# Substitutions in a minibinder against a Spiroplasma PTS EIIB domain

The binder covered a patch where loops meet helices on the target, a PTS EIIB type-3 domain-containing protein from Spiroplasma.

Target sequence: MKKGLLTCSGGFSTTMMAQALDNITIPDGIKWDALGISAGGFSNDTFADYEIVLVSPQIRFRFNEIKKICDSKNIKCMQIDPKLYVATQAKQLYEEIKLELAK

Starting binder, 80 residues: NLSLFEIEKIIEEQYEGMPFEEQDQFEELFKEKTGEDFSDVFDGKSRDSFRIIIEAFYEFYKRKGNPKAEKMKEVLELIN

A model of the two together, with the target as the first chain:
């Protein structure tokens, strides 16, 4: 089972988004964790063992910071388009995730 | 004086407290004001980079008539 990480500011919507992704990606062998990111709350090791890291819109100011860590470990990293950051858009988000994984 | 960690927490609280539309508007103002992308400046992680960011929050709140502008002015005094 491969793992993806949804990084966010935290809260209920993050859990719902991760569950919505699980429902469509688990048959393809991908399961999702959700992690709230804050100042001092993550390091180079935080993203270890993930195939891909998603940066939610609420924390996109951290994208370059997170991308640099991911690149140093050959982990895929992408931002989530705000219009796709809802449970009902999980299929469309998964299409973008598949494109990032194929790079 | 505020530490780099304390300034980062303030920046995080302002940005994450905005609806997505206001986050977009702030980033447009930031680019207009500084000529650089917000995420790039934030990743500098320095007092100068963070001062520039707090100044942008001050201008953003001031343009909107938001009383948080006064709080940003107080933060700027503590950075210097």
């Amino acid at each position: 089972m491969k793992k993806g990480l949804l990084t966010c500011s935290g809260g209920f919507s993050t859990t719902m988004m991760a569950q919505a992704l699980d429902n469509i990606t688990i048959p393809d062998g991908i399961k999702w964790d959700a992690l709230g990111i804050s100042a001092g709350g993550f390091s180079n090791d935080t993203f270890a063992d993930y195939e891909i890291v998603l940066v939610s819109p609420q924390i996109r100011f951290r994208f370059n910071e997170i991308k640099k860590i991911c690149d140093s470990k050959n982990i895929k990293c992408m931002q989530i388009d705000p219009k796709l950051y809802v449970a009902t858009q999980a299929k469309q988000l998964y299409e973008e995730i598949k494109l990032e994984l194929a790079k | 004086n505020l530490s780099l960690f304390e300034i980062e927490k303030i920046i995080e609280e302002q940005y994450e407290g905005m609806p997505f539309e206001e986050q977009d508007q702030f980033e447009e103002l930031f680019k207009e004001k500084t000529g650089e992308d917000f995420s790039d400046v934030f990743d500098g992680k320095s007092r100068d980079s963070f001062r520039i960011i707090i100044e942008a929050f001050y201008e953003f709140y001031k343009r909107k008539g938001n009383p948080k502008a006064e709080k940003m002015k107080e933060v700027l005094e503590l950075i210097n």

On the target, the patch included a loop from Ser38 to Gly40, Pro57 and Gln58 in another loop, and a helical stretch carrying Arg60, Phe61, Arg62, Asn64, Glu65 and Lys68. Pro82 and Tyr85 lay near Pro57. The binder met this surface mainly with three helices.

All structures and binding outcomes here were computed, and none was checked by experiment. Each variant was made from the best design so far, called the template, and compared with it.

## 1. Q23M

Q23M was predicted to bind better. In binder helix 2, Gln23 had only grazed target Pro57, Gln58 and Arg60, whereas Met23 settled against Gln58. A flexible, nonpolar side chain probably covered this spot more easily than an amide that needed hydrogen-bond partners. The variant became the template.

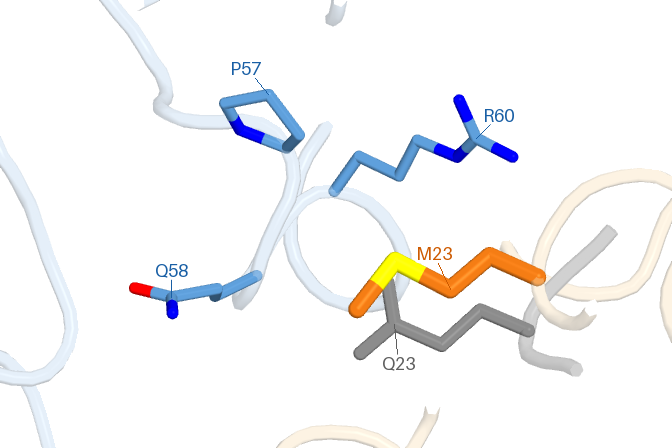
Q23M near target Pro57, Gln58 and Arg60, with the old side chain gray, the new one orange and target residues blue. Throughout, dashed lines are the polar contacts of just the one model drawn; the description keeps to bonds found in a majority of the models.

## 2. F42L

F42L came out behind in the prediction. Phe42, in binder helix 3, had rested against target Phe61 and Arg62, but leucine reached only Phe61. The ring may have offered a broad face for the arginine that the smaller side chain could not supply. Phe42 was kept.

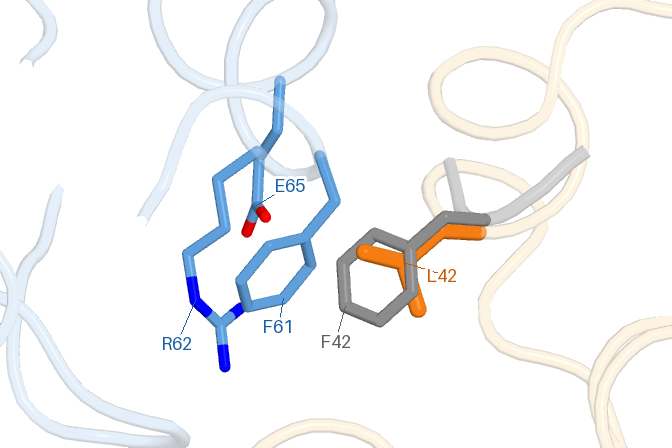
F42L beside target Phe61, Arg62 and Glu65.

## 3. Y15E and K45R

With Y15E and K45R, the binder was far less likely to bind, by the model, and could not be placed reliably. Tyr15, in binder helix 1, had contacted target Gln58, Arg60 and Phe61 and hydrogen-bonded to Arg60. The binder's loop residue Lys45 had formed a salt bridge with target Glu65, close to the like charge of Arg62. This variant alone could not separate the two substitutions, and neither was kept.

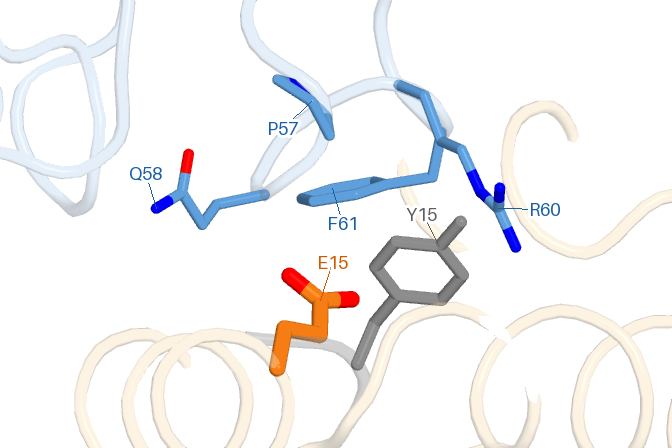
Y15E with target Pro57, Gln58, Arg60 and Phe61.

## 4. Y15T

Y15T came out about level in the prediction. Threonine still touched target Phe61 but gave up the tyrosine's contacts with Gln58 and Arg60, while binder Met23 gained contact with Arg60. The ring and its hydrogen bond therefore seemed dispensable when a small, uncharged residue took their place. The template was unchanged.

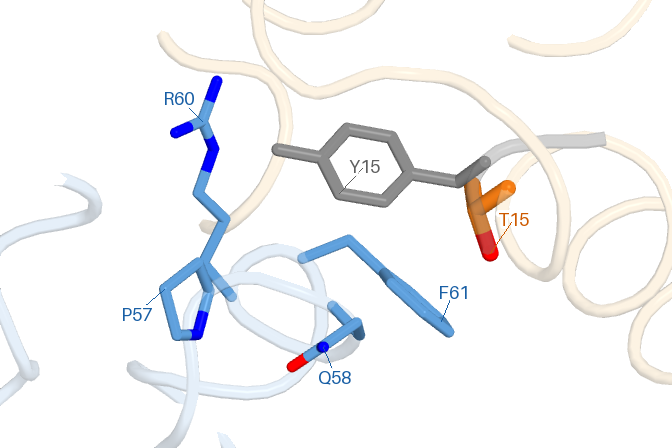
Y15T with target Pro57, Gln58, Arg60 and Phe61.

## 5. E12Y and F42W

The pair E12Y and F42W was predicted to bind worse. Glu12, in binder helix 1, had made a salt bridge with target Arg62 and a hydrogen bond to the Ala39 backbone. Tyrosine lost both, although it reached target Ile37 and Ile59 and hydrogen-bonded to Arg62. Binder Trp42 kept the phenylalanine's partners, but binder Glu8 lost its own salt bridge with Arg62. Wider contact apparently did not make up for the lost charge pairing, and both substitutions were dropped.

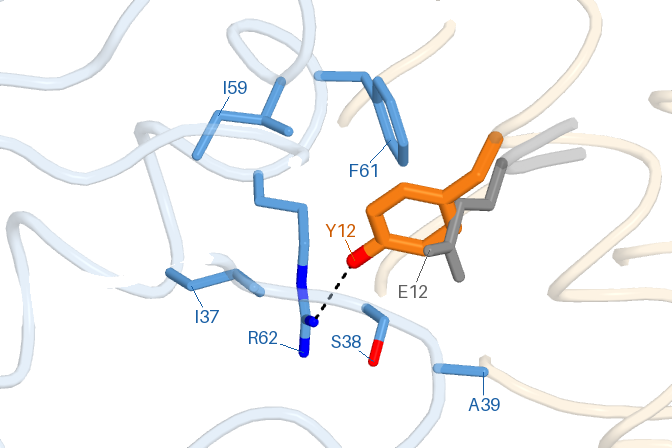
E12Y among target Ile37, Ser38, Ala39, Ile59, Phe61 and Arg62.

## 6. E12F

E12F fell far behind in the prediction, with no dependable bound arrangement. Phenylalanine could neither pair with the charge of target Arg62 nor hydrogen-bond to the Ala39 backbone. It also lacked the hydroxyl through which tyrosine had kept a polar link, which may explain the heavier penalty. Glu12 stayed.

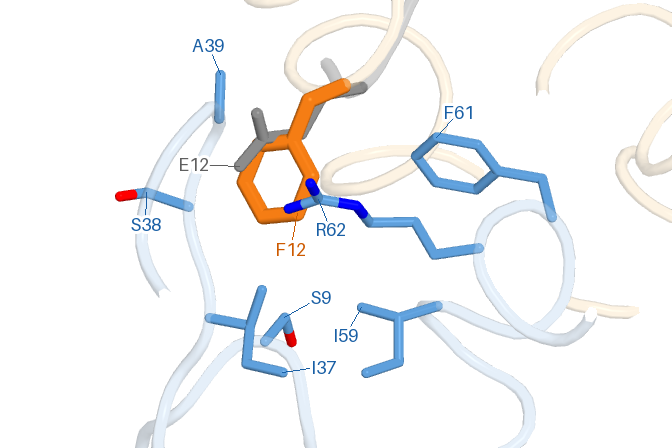
E12F with target Ser9, Ile37, Ser38, Ala39, Ile59, Phe61 and Arg62.

## 7. D24E and S39D

D24E with S39D made binding less likely, by the model. Asp24, in binder helix 2, had formed a salt bridge with target Arg60, which the longer glutamate hardly reached. Ser39, in binder helix 3, had hydrogen-bonded to the backbone of target Phe61 and Asn64, whereas aspartate only brushed them. Binder Tyr15 also lost its contacts with Gln58 and Arg60. Either substitution could have upset a closely spaced polar fit, and neither was retained.

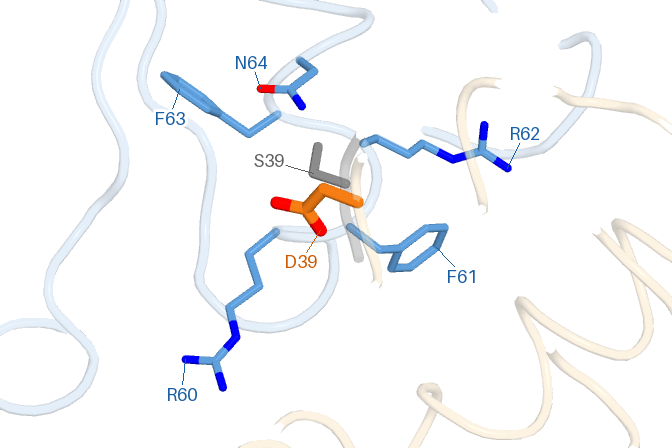
S39D beside target Arg60, Phe61, Arg62, Phe63 and Asn64.

## 8. F20N

F20N was predicted to bind worse. Phe20, in binder helix 2, had spanned target Pro57, Gln58, Pro82 and Tyr85, but asparagine retained only Pro82. Binder Tyr15 again let go of Gln58 and Arg60. Proline rings make good partners for an aromatic face, and the small amide probably left them poorly covered. The template kept Phe20.

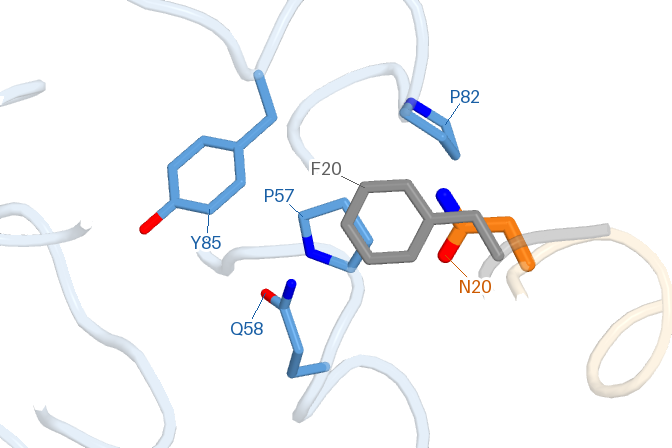
F20N with target Pro57, Gln58, Pro82 and Tyr85.

## 9. D40Y and F42Y

Together, D40Y and F42Y came out behind in the prediction. In binder helix 3, Tyr40 lost the aspartate's hydrogen bond to target Asn64, and Tyr42 touched target Phe61 but no longer Arg62. Binder Asp43 picked up a hydrogen bond to Asn64, while binder Tyr15 lost Gln58 and Arg60. Either larger side chain may have fitted poorly, and both were discarded.

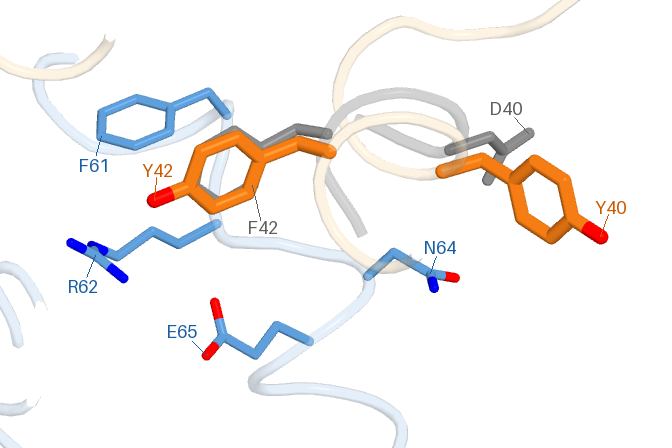
F42Y and D40Y near target Phe61, Arg62, Asn64 and Glu65.

## 10. F5Y and E27K

The model rated F5Y with E27K much less likely to bind and found no trustworthy placement. Phe5, in binder helix 1, had lain against target Ala39, and Glu27, in helix 2, had formed a salt bridge with target Arg60. Lysine would replace that attraction with repulsion, a plausible cause, although the added hydroxyl at position 5 was not tested separately. The template stood.

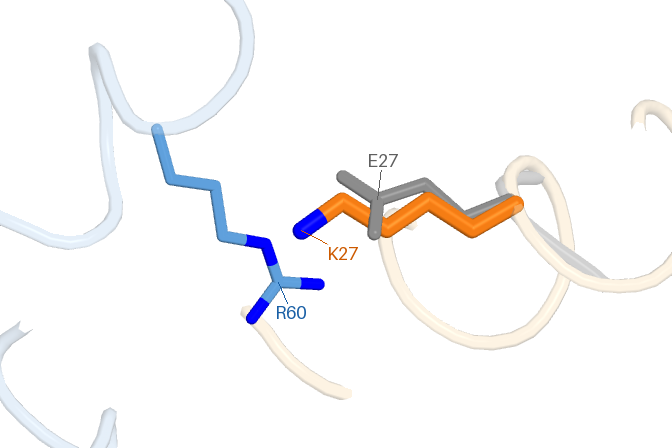
E27K near target Arg60, with the variant laid onto the earlier design's pose.

## 11. F38Y

For F38Y, the prediction was worse binding. This residue in binder helix 3 touched target Phe61 both before and after, while binder Met23 shifted from target Gln58 to Arg60 and Tyr15 lost Gln58. The hydroxyl may have been unwelcome in a nonpolar spot, but the contacts offered no clear explanation. It was not kept.

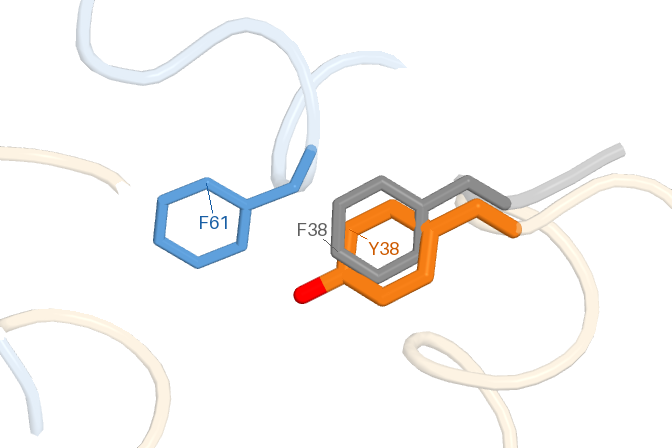
F38Y beside target Phe61.

## 12. E8K and D43Q

E8K and D43Q left the binder behind in the prediction. Glu8, in binder helix 1, had touched target Ala39 and paired with Arg62, and lysine put a like charge beside that arginine. Binder Phe5 and Lys9 also lost contact with Ala39. In binder helix 3, Gln43 gave up the aspartate's salt bridge with target Lys68 and scarcely met Glu65. The charge reversal was a reasonable suspect, but it was not isolated. Both substitutions were dropped.

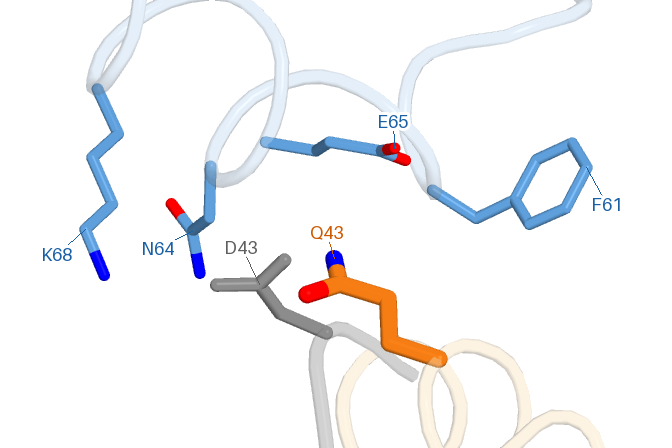
D43Q with target Phe61, Asn64, Glu65 and Lys68.

## 13. Y15E

Y15E alone was predicted to bind far worse, and the binder's position became uncertain. It was thus enough to produce a setback like that of variant 3 without K45R. Since threonine had been tolerated, losing the ring was an unlikely explanation. More probably, a carboxylate was costly against target Phe61 and near the binder's other acidic residues. Tyr15 remained.

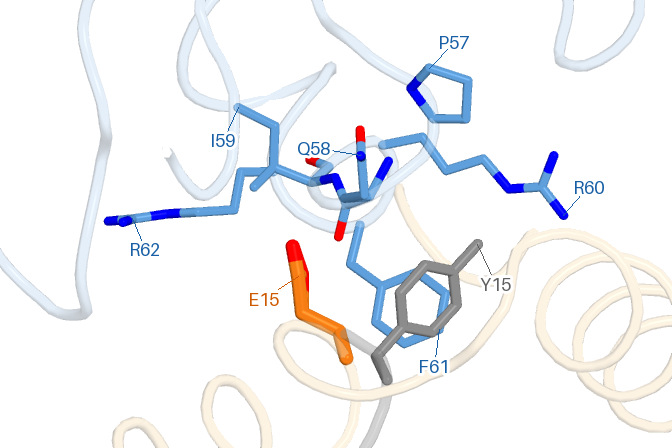
Y15E with target Pro57, Gln58, Ile59, Arg60, Phe61 and Arg62.

## 14. E8L

By the model, E8L was far less likely to bind. Leucine preserved the contact with target Ala39 but lost the salt bridge with Arg62. Binder Glu12 lost contact with target Phe61 as binder Ile11 gained it, and Tyr15 lost its hydrogen bond to target Arg60. This single substitution suggested that the negative charge at position 8 helped hold helix 1 in place. Glu8 was retained.

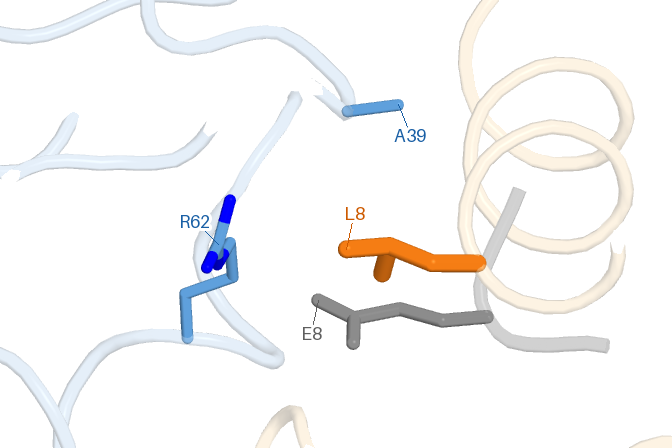
E8L beside target Ala39 and Arg62.

## 15. E8R and M23H

E8R combined with M23H came out far behind in the prediction. Binder Arg8 found no stable partner on the target, and His23 only skimmed target Pro57, Gln58 and Arg60, much as the original glutamine had. Binder Glu12 and Ser39 lost hydrogen bonds to the backbone of target Ala39 and Phe61, respectively. Each substitution removed an interaction that had looked useful, so both may have contributed. Neither was carried forward.

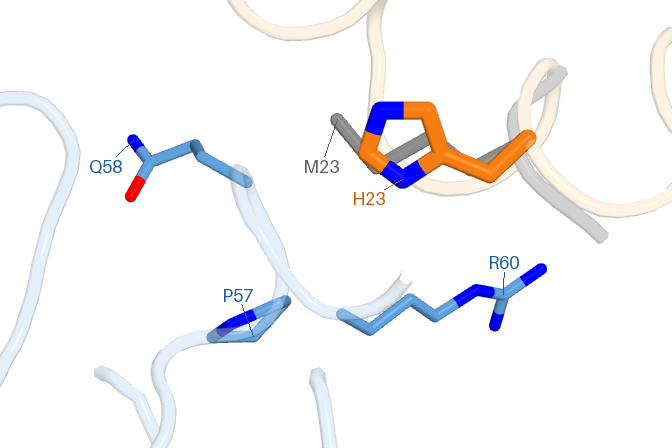
M23H near target Pro57, Gln58 and Arg60.

## 16. E8Q and S39L

The variant carrying E8Q and S39L was predicted to bind far worse, with no convincing bound structure. Glutamine kept the size of binder Glu8 but lacked its charge for target Arg62. Leucine replaced the hydroxyl of binder Ser39 with nonpolar bulk, next to the backbone of target Phe61 and Asn64. Either could have been responsible, and the template was left as it was.

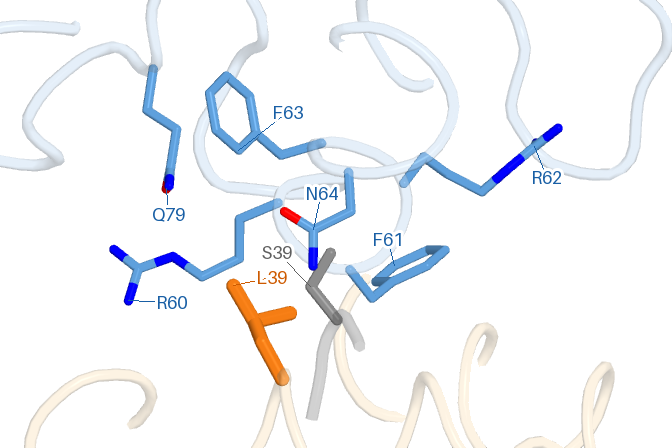
S39L with target Arg60, Phe61, Arg62, Phe63, Asn64 and Gln79.

## 17. F20Y and D43A

F20Y with D43A came out far ahead in the prediction. Binder Tyr20 kept an aromatic face on target Pro57, Gln58 and Pro82, though it lost Tyr85. Binder Ala43 sat against target Asn64 and Glu65, giving up the salt bridge with Lys68 but also removing a negative charge beside Glu65. Binder Lys45 gained close contact with that glutamate. Relief of repulsion may have helped, although the gain could not be assigned to either substitution. This variant became the template.

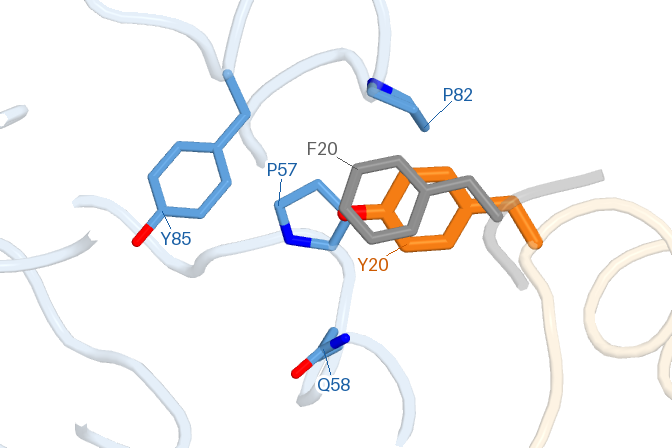
F20Y with target Pro57, Gln58, Pro82 and Tyr85.

## 18. E12D and F38L

E12D and F38L made the binder more likely to bind, by the model. Binder Asp12 no longer rested on target Ser38 and Phe61, but preserved the Arg62 salt bridge and the hydrogen bond to the Ala39 backbone. Binder Leu38 still touched Phe61. Elsewhere in the binder, Ile11 gained contact with Phe61 and Met23 with target Arg60, while Tyr15 lost its hydrogen bond to Arg60. The smaller side chains may have let the helices settle more closely around Phe61. Both entered the template.

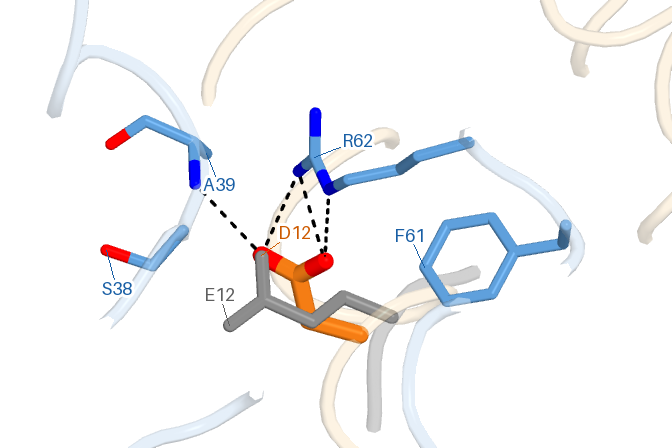
E12D with target Ser38, Ala39, Phe61 and Arg62.

## 19. E8R and E16L

E8R with E16L was predicted to bind far worse. In binder helix 1, Leu16 reached target Ser9, Ile37 and Gln58, where glutamate had hardly touched Gln58. Arg8, however, traded the salt bridge with target Arg62 for a like charge nearby. The earlier results at position 8 pointed to this reversal, leaving the effect of Leu16 unknown. Neither was kept.

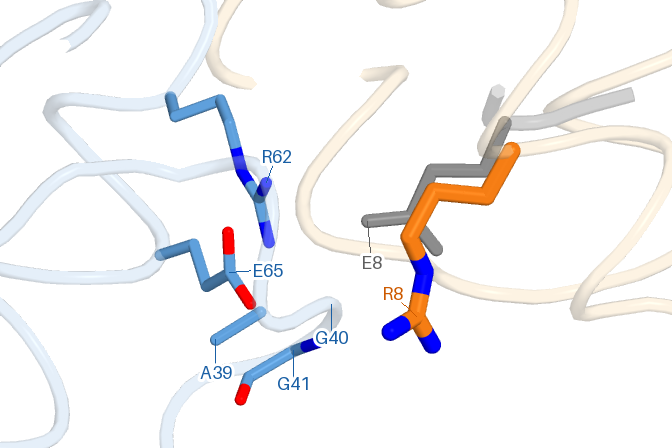
E8R with target Ala39, Gly40, Gly41, Arg62 and Glu65.

## The best design and what the target favored

Variant 18 was the best overall, carrying E12D, F20Y, Q23M, F38L and D43A. It was predicted to bind far better than the starting design, with a confidently modelled interface.

Final binder: NLSLFEIEKIIDEQYEGMPYEEMDQFEELFKEKTGEDLSDVFAGKSRDSFRIIIEAFYEFYKRKGNPKAEKMKEVLELIN

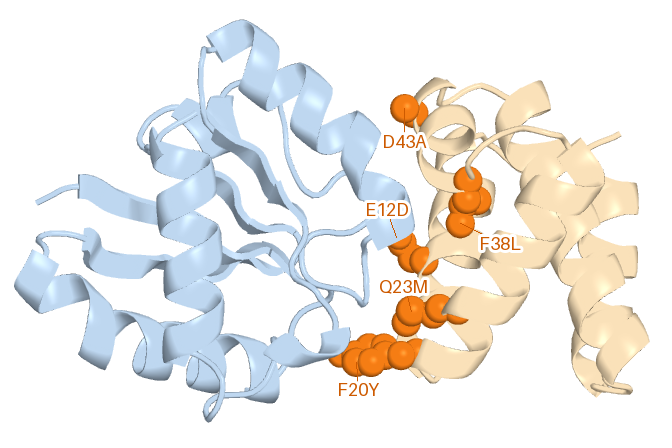
The final complex, with the target pale blue, the binder pale orange and side chains that differ from the start as orange spheres.

The predictions favored acidic partners for the target's arginines. Binder Glu8 and an acid at position 12 paired with Arg62, and every variant that removed either charge fell behind. Binder Asp24 and Glu27 paired with Arg60, although changes to them were tested only alongside other substitutions.

Around target Phe61, the predictions favored uncharged, largely nonpolar side chains: binder Ile11, Tyr15, Leu38 and Phe42. Threonine was tolerated at position 15, while phenylalanine at 42 also covered target Arg62. An aromatic ring at binder position 20 suited target Pro57 and Pro82, and Met23 suited Gln58 and Arg60.

Along target Phe61 to Glu65, the best design used short side chains, with binder Ser39 bonding to the backbone, Asp40 bonding to Asn64 and Ala43 lying beside Glu65, which binder Lys45 paired with. These preferences were less certain because they came from combined substitutions.

The predictions argued against neutral or positive residues at binder position 8, aromatic rings at 12, glutamate at 15, asparagine at 20, tyrosine at 38 and leucine at 42. Added contacts did not rescue variants that had lost a salt bridge to target Arg62.